# Side-chain changes in a minibinder against an anti-sigma factor antagonist

The target was an anti-sigma factor antagonist from Planctomycetota.

Target sequence: MSSGGLRRIDIDEFGDITIAKFIDNKILDETNIQIIGNQLFALVEQDGRKKIILDFSSVEYLSSAALGKLITMEKKVKAAQGNLRLCSIRPEIYEVFAITKLNQVFTICDDSDEALQSF

Starting binder sequence: QINYEVVEVPADTTPEEVERIGKNRLEEAARRGDDLKMVWFEPKDDKSSTFTPIVLEDGRIVRRTVDWVNGVPTFSLVPLN

This is the structural model for those sequences.
Amino acid sequence: MSSGGLRRIDIDEFGDITIAKFIDNKILDETNIQIIGNQLFALVEQDGRKKIILDFSSVEYLSSAALGKLITMEKKVKAAQGNLRLCSIRPEIYEVFAITKLNQVFTICDDSDEALQSF
Amino acid sequence: QINYEVVEVPADTTPEEVERIGKNRLEEAARRGDDLKMVWFEPKDDKSSTFTPIVLEDGRIVRRTVDWVNGVPTFSLVPLN
């Protein structure tokens, strides 16, 4: 679903690689979490994207519930035999991944250039 | 890589039931000799949820939470056993 007032990610393409950038600096409320999740899942399940980079450069806040959506995304991408990369995660946000052990689940790159080269 | 699973539950599942399900999944996996460390949750019916993971860490089963105070993440573990 592509509603202009509900969009939470910016999509760009680089060859067969999709770069999804989070527009919102906080992924807090229950509505945003579900909308973000649905938009991410559609990239794989509806649009057939196999090589996906999630760009966290604008993200200053990330709840535990939002982390759940990210791990489900990883599972869906793997089930589609694709590859998911996360990049540009600020140090304080990276600590959220480390404490929750998600740094052991995801492939995390320093920036989008490194992520693009990792495929 | 850490072993985890995602369990689909109704969106209105209570925190207490989520904890019970996660604890049971980790304990059952341990009895089978499976190396399961985390249980994450998703709603079955595309409704919104704020479920948090149940984690096996250092022999303890805990619920991990993140709270933000003045833009700084504060972490806690809630023991379940």
């Amino acid at each position: 679903m592509s509603s202009g007032g509900l969009r939470r990610i910016d999509i760009d393409e680089f060859g067969d690689i999709t770069i999804a950038k989070f527009i919102d600096n906080k992924i807090l409320d229950e509505t945003n979490i579900q909308i973000i999740g649905n938009q991410l899942f559609a990239l794989v399940e509806q649009d057939g994207r196999k090589k996906i980079i999630l760009d966290f450069s604008s993200v200053e806040y990330l709840s535990s519930a939002a982390l759940g959506k990210l791990i489900t995304m990883e599972k869906k991408v793997k089930a589609a035999q694709g590859n998911l990369r996360l990049c540009s995660i600020r140090p304080e946000i990276y600590e959220v991944f480390a404490i929750t052990k998600l740094n052991q689940v995801f492939t995390i790159c320093d920036d989008s250039d490194e992520a693009l080269q990792s495929f | 890589q850490i072993n985890y699973e995602v369990v689909e539950v109704p969106a209105d599942t209570t925190p207490e039931e989520v904890e019970r399900i996660g604890k049971n999944r980790l304990e059952e996996a341990a009895r089978r000799g499976d190396d399961l460390k985390m249980v994450w949750f998703e709603p079955k019916d595309d409704k919104s949820s704020t479920f948090t993971p149940i984690v096996l860490e250092d022999g303890r089963i805990v619920r991990r939470t993140v709270d933000w105070v003045n833009g700084v993440p504060t972490f806690s573990l809630v023991p379940l056993n």

All structures and outcomes described here were predicted by computation, and none was measured experimentally.

## The central strands

Trial 1 combined p.Trp40Val and p.Ser49Asn. Binder Trp40, on strand 2, lay against target Leu67, Gly68, Ile71 and Leu102, while loop residue Ser49 grazed target Glu30 and Ala65. Under these changes, predicted affinity fell sharply from that of the starting design, and no reliable complex emerged. Valine may have been too small for this hydrophobic patch, although neither change was tested alone.

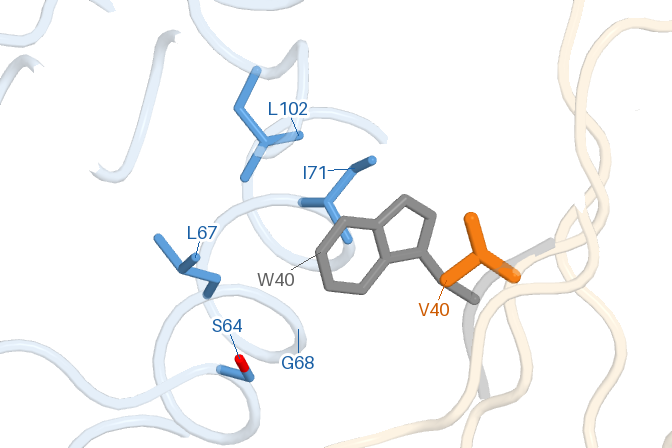
The p.Trp40Val change near target Leu67, Ile71 and Leu102, with the old side chain gray, the new one orange and target residues blue. Each close-up shows one of several predicted models, with close polar atoms joined by dashes; the text counts only contacts that most of the models share.

Trial 2 introduced p.Met38Trp, p.Trp40Glu and p.Arg64Trp. Near Trp40 on strand 2, Met38 brushed target Thr100, Lys101, Leu102 and Val105; Arg64, on strand 4, hydrogen-bonded to the backbone of target Ile99. Relative to the parent, the set was predicted to be highly detrimental to binding. The binder's position became uncertain, possibly because a carboxylate now faced nonpolar side chains.

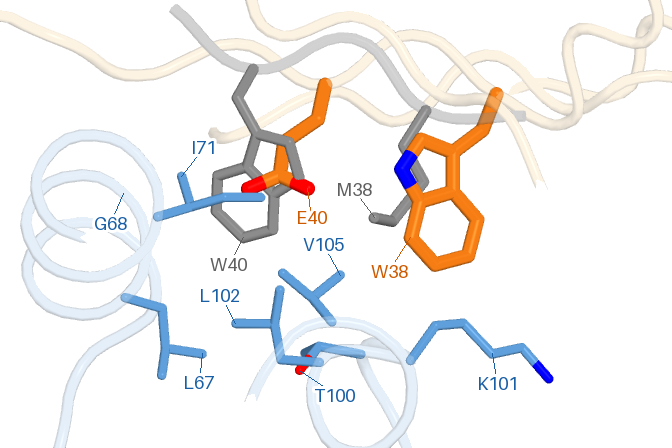
Changes p.Trp40Glu and p.Met38Trp near target Ile71, Leu102 and Val105.

Trial 3 made p.Glu42Leu on strand 2, where the glutamate formed a salt bridge with target Lys69. Compared with the parent, this binder showed a gain in predicted affinity and became the new parent. Leu42 rested on target Gly68, and the binder shifted, bringing its Trp40 and Pro53 against target Thr100 while Trp40 left Gly68. Leucine probably suited the helix surface exposed at glycine better than a charged group did.

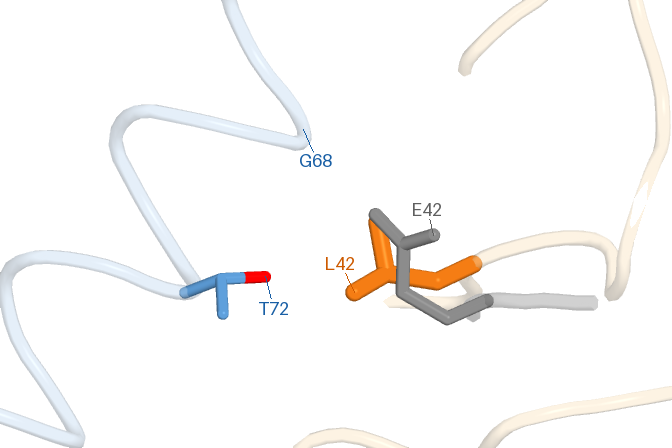
The p.Glu42Leu change beside target Gly68 and Thr72.

Trial 4 paired p.Val55Lys on strand 3 with p.Val66Ile on strand 4. Val55 had marginal contact with target Lys101, as did Val66 with target Val96, Ile99 and Thr100. Under this pair, modelled affinity dropped steeply, leaving no dependable binding arrangement. Repulsion between the new lysine and target Lys101 was one possible cause.

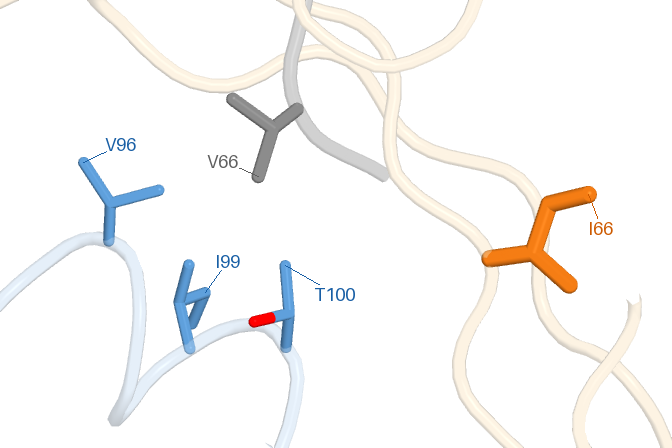
The p.Val66Ile change near target Val96, Ile99 and Thr100.

## The outer strands, loops and neighboring core

Trial 5 tested p.Phe75Val on strand 5, where the ring covered target Glu95, Val96 and Ile99. The change was predicted to be detrimental to binding relative to the parent. Valine retained only the Ile99 contact, suggesting that it was too short to span this stretch of helix.

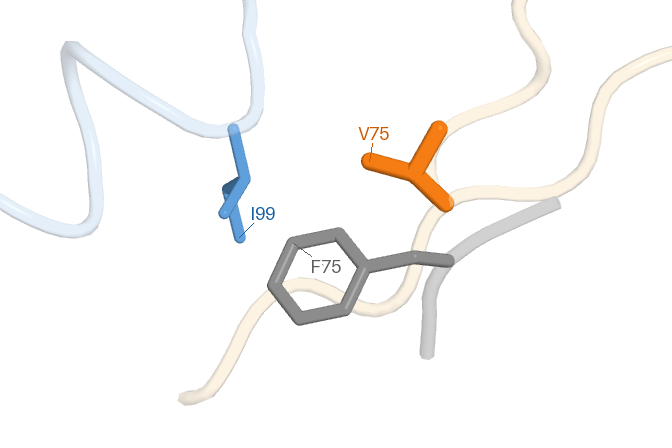
The p.Phe75Val change beside target Ile99.

Trial 6 placed p.Asp46Pro and p.Lys47Leu in the loop after strand 2. Asp46 had no persistent partner on the target, and Lys47 only skimmed target Glu30. Compared with the parent, the variant showed a large loss of predicted affinity and could not be placed reliably. The sparse original contacts did not explain this, though proline may have distorted the loop.

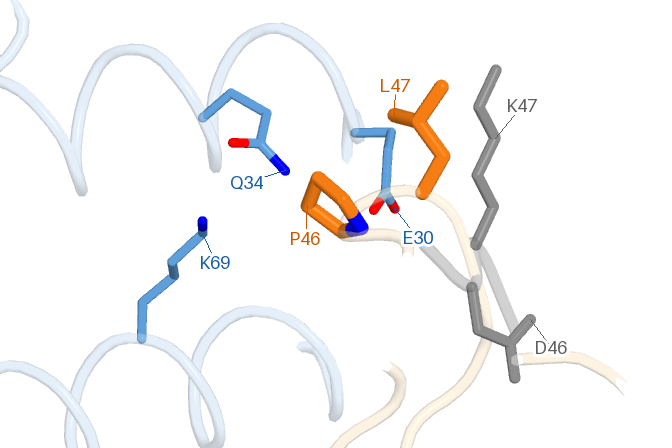
Changes p.Asp46Pro and p.Lys47Leu with target Glu30, Gln34 and Lys69.

Trial 7 combined p.Met38Ile, p.Phe51Leu and p.Trp68Phe on strands 2, 3 and 4. Met38 contacted target Lys101; Phe51 met target Leu67, Gly68 and Ile71; and Trp68 covered target Tyr61, Leu62, Ser63 and Val96. Under these changes, computed affinity went far down, with no well-defined complex. Reshaping all these side chains together may have removed too much nonpolar packing.

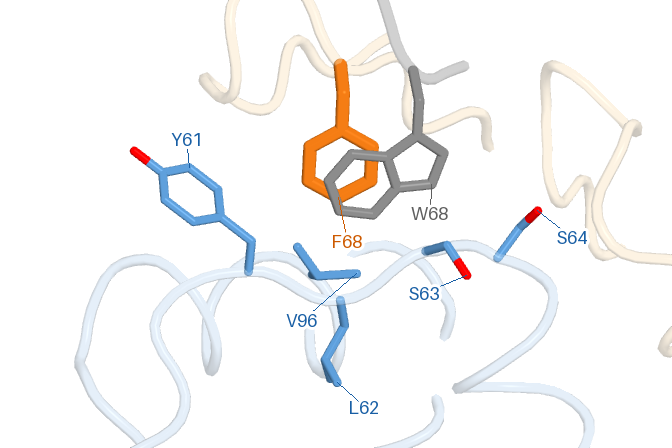
The p.Trp68Phe change near target Tyr61, Leu62 and Val96.

Trial 8 joined p.Tyr4Val on strand 1 with p.Glu57Leu on strand 3. Tyr4 leaned on target Lys75 and Val105, and Glu57 formed a salt bridge with target Lys101. The pair was expected to be strongly detrimental to binding relative to the parent. No clear binding mode remained, and loss of either the ring or the charge pairing could have been responsible.

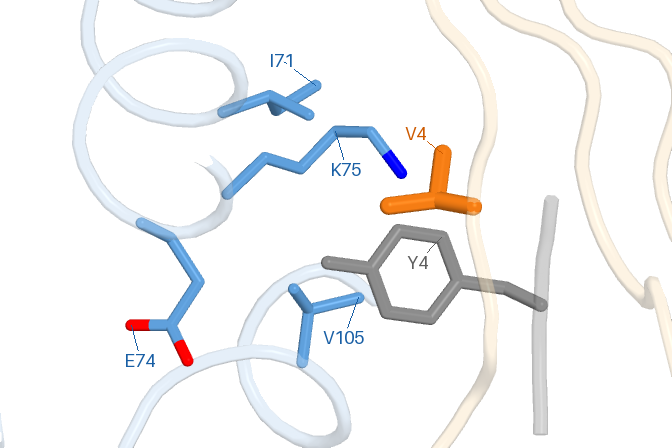
The p.Tyr4Val change near target Ile71, Lys75 and Val105.

Trial 9 introduced p.Trp40Asn and p.Lys47Tyr. In this parent, Trp40 sat against target Ile71, Thr100 and Leu102, while Lys47 just reached target Glu30. The variant showed much lower predicted affinity than the parent. Its contacts were unresolved, but a small polar amide seemed a poor match for the largely hydrophobic surface facing position 40.

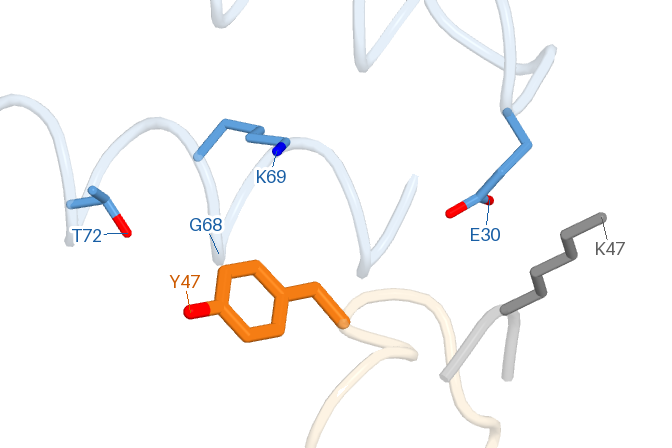
The p.Lys47Tyr change with target Glu30, Lys69 and Thr72.

Trial 10 made p.Gln1Arg, p.Tyr4Phe and p.Met38His. The binder's terminal Gln1 lightly touched target Gln104 and Thr107, Tyr4 met target Lys75 and Val105, and Met38 met target Lys101. Under this set, predicted affinity declined severely, and the binder had no settled position. Added positive charge, the missing hydroxyl or the more polar histidine might each have contributed.

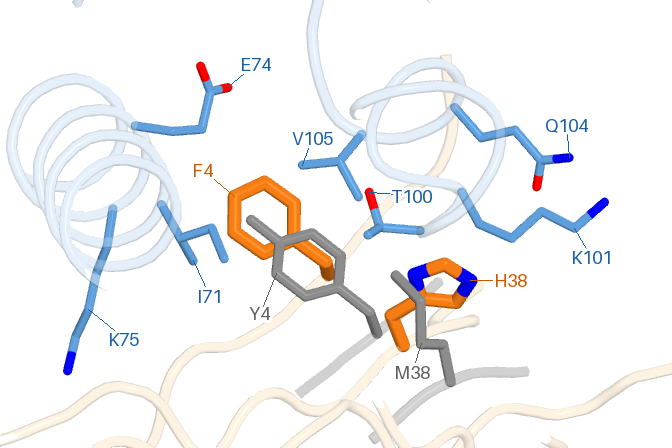
Changes p.Tyr4Phe and p.Met38His near target Lys75, Lys101 and Val105.

Trial 11 combined p.Ile2Asn, p.Pro73Ile and p.Phe75Lys. Ile2 lay against target Gln104 and shared a backbone hydrogen bond with it. On strand 5, Pro73 contacted target Val96, and Phe75 spanned target Glu95, Val96 and Ile99. Relative to the parent, the combination was predicted to be very harmful to binding. No trustworthy complex was obtained, perhaps because polar groups had replaced nonpolar packing near both ends of the chain.

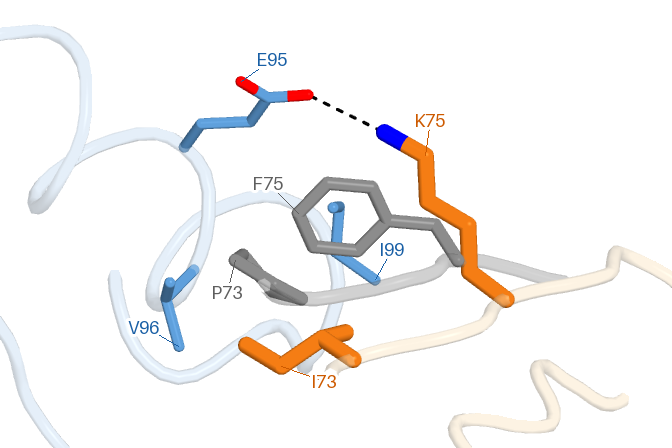
Changes p.Phe75Lys and p.Pro73Ile beside target Glu95, Val96 and Ile99.

Trial 12 tested p.Tyr4Asp alone, replacing the ring that rested on target Lys75 and Val105. Compared with the parent, this binder showed a large loss of modelled affinity and lacked a defined orientation. A short carboxylate apparently could not substitute for the ring's packing, despite the nearby lysine, and target Glu74 may have repelled it.

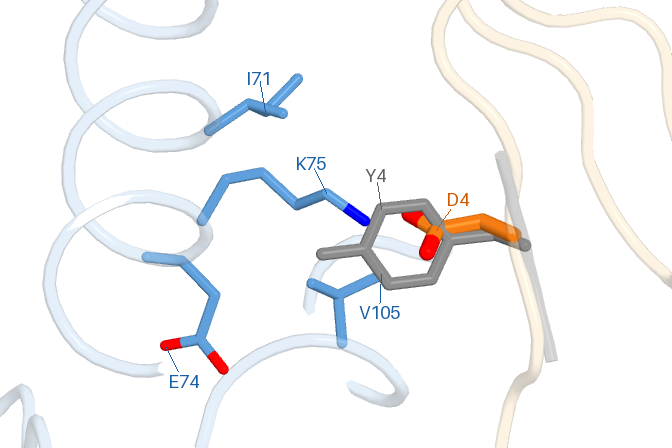
The p.Tyr4Asp change near target Glu74, Lys75 and Val105.

## The sheet face opposite target Leu62–Ile71 and Val96–Val105

Trial 13 paired p.Met38Tyr with p.Arg64Tyr. Both original residues contacted target Lys101, and Arg64 also hydrogen-bonded to the backbone of target Ile99. Under these changes, predicted affinity fell far below the parent's, and the interface could not be modelled reliably. Crowding by the rings or loss of the hydrogen bond may have outweighed any relief of repulsion between arginine and lysine.

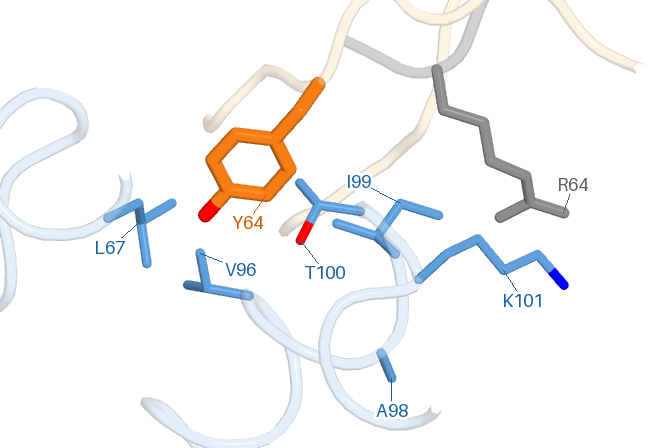
The p.Arg64Tyr change near target Ile99, Thr100 and Lys101.

Trial 14 paired p.Trp40Ile with p.Trp68Phe. Trp40 contacted target Ile71, Thr100 and Leu102, and Trp68 contacted target Tyr61, Leu62, Ser63 and Val96. Relative to the parent, the pair was predicted to be highly beneficial for binding, and both changes were carried forward. Ile40 kept the contact with target Ile71, while Phe68 gave up target Tyr61 and reached Ser64 and Leu67. Smaller hydrophobic side chains may have let the sheet sit closer, but neither change could be credited alone. Since Phe68 also appeared in trial 7, the loss there probably depended on the residues that accompanied it.

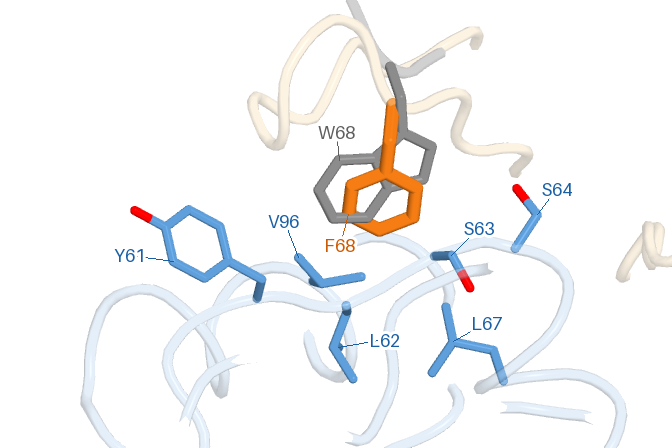
The p.Trp68Phe change among target Leu62, Ser64, Leu67 and Val96.

Trial 15 introduced p.Ser49Leu, p.Pro53Gln and p.Pro73Met. Ser49 shared a backbone hydrogen bond with target Ala65, Pro53 on strand 3 grazed target Thr100, and Pro73 met target Val96. Compared with the new parent, the variant showed a steep loss of predicted affinity. Leu49 touched target Glu30 and made a backbone hydrogen bond to Ser64, Gln53 bonded to the backbone of target Thr100, and Met73 stayed on target Val96. These local contacts did not explain the decline, although binder Gln1 lost its hydrogen bonds to target Val105 and Thr107.

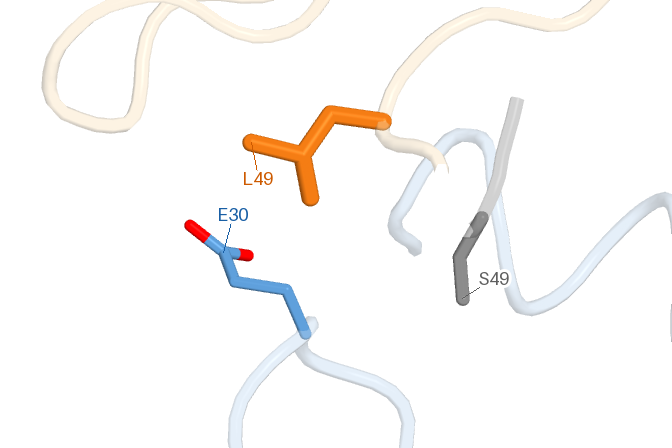
The p.Ser49Leu change beside target Glu30.

Trial 16 combined p.Met38Leu, p.Arg64Glu and p.Phe75Gln. Met38 lay on target Lys101 and Val105, Arg64 bonded to the backbone of target Ile99, and Phe75 covered target Val96 and Ile99. Under this set, computed affinity dropped greatly. Leu38 and Glu64 made only glancing contacts, and Gln75 bonded to the target's Ile99 backbone but lost Val96. Thinner packing probably contributed, as may glutamate's inability to donate a hydrogen bond to a backbone carbonyl.

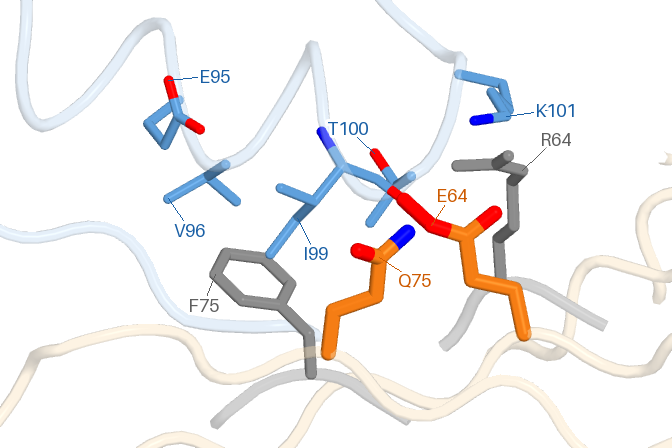
Changes p.Arg64Glu and p.Phe75Gln near target Val96, Ile99 and Lys101.

## Strand 3 and the preceding loop

Trial 17 made p.Phe41Ile, p.Ser49Asp and p.Pro53Thr. Phe41, on strand 2, had no lasting target contact, Ser49 bonded through its backbone to target Ala65, and Pro53 skimmed target Thr100. The set was predicted to be beneficial for binding relative to the parent and was retained. Thr53 hydrogen-bonded to the backbone of target Thr100, Asp49 brushed target Ser64, and Ile41 stayed out of the interface. Binder Thr50 and Gln1 gained hydrogen bonds to target Ser64 and Glu74, respectively, while binder Glu8 lost a salt bridge with target Lys75. Threonine may have suited the strand better than proline, but its bond was not a sufficient explanation, since Gln53 had made a similar one in trial 15.

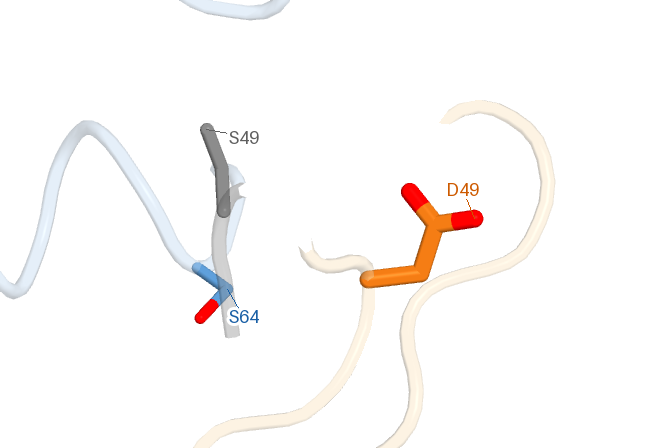
The p.Ser49Asp change beside target Ser64.

Trial 18 tested p.Phe51Leu, where the ring contacted target Ser64, Leu67, Thr100 and Leu102. Compared with the parent, this binder showed essentially no change in predicted affinity, and the parent was kept. Leu51 retained only target Leu67, but binder Ile40 and Thr53 now met target Leu102, and binder Val66 met target Thr100. These neighbors apparently compensated for the smaller side chain.

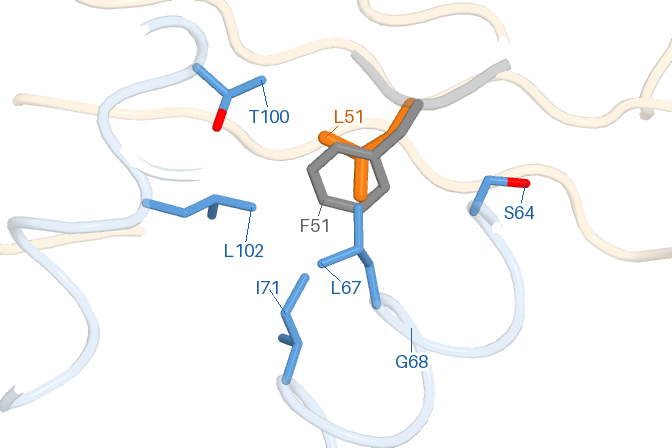
The p.Phe51Leu change near target Ser64, Leu67, Thr100 and Leu102.

## The interface as a whole

The highest-ranked design came from trial 17 and was predicted to bind far better than the start. It carried p.Trp40Ile, p.Phe41Ile, p.Glu42Leu, p.Ser49Asp, p.Pro53Thr and p.Trp68Phe.

Final binder sequence: QINYEVVEVPADTTPEEVERIGKNRLEEAARRGDDLKMVIILPKDDKSDTFTTIVLEDGRIVRRTVDFVNGVPTFSLVPLN

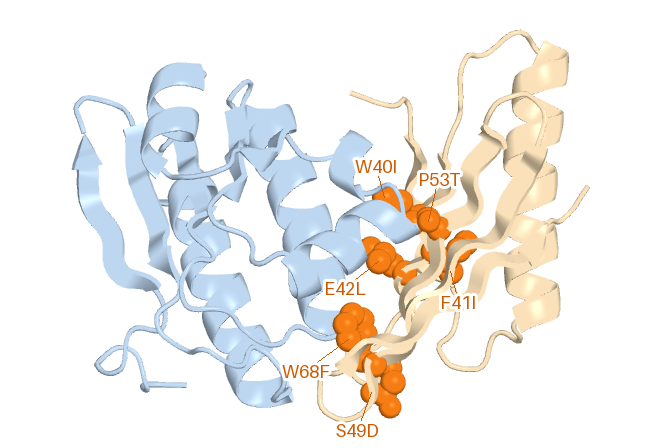
The final complex, with the target pale blue, the binder pale orange and side chains that differ from the start as orange spheres.

The predictions favored a hydrophobic sheet face of moderate bulk against target Leu67, Ile71, Val96 and Leu102. On the binder, this meant Ile40 together with Phe68, leucine rather than glutamate at 42, and, in the final background, either phenylalanine or leucine at 51. At the edges, Tyr4 was preferred to aspartate and Phe75 to valine. The best design also kept Met38 against target Lys101 and Val105, Glu57 paired with that lysine, and hydrogen-bond donors at 53 and 64 facing the target backbone at Thr100 and Ile99, although none of these positions was varied alone.

The predictions disfavored combinations that put valine or a polar residue at 40, a polar residue at 75, lysine at 55 or proline at 46, as well as those that replaced Met38, Glu57 or Arg64.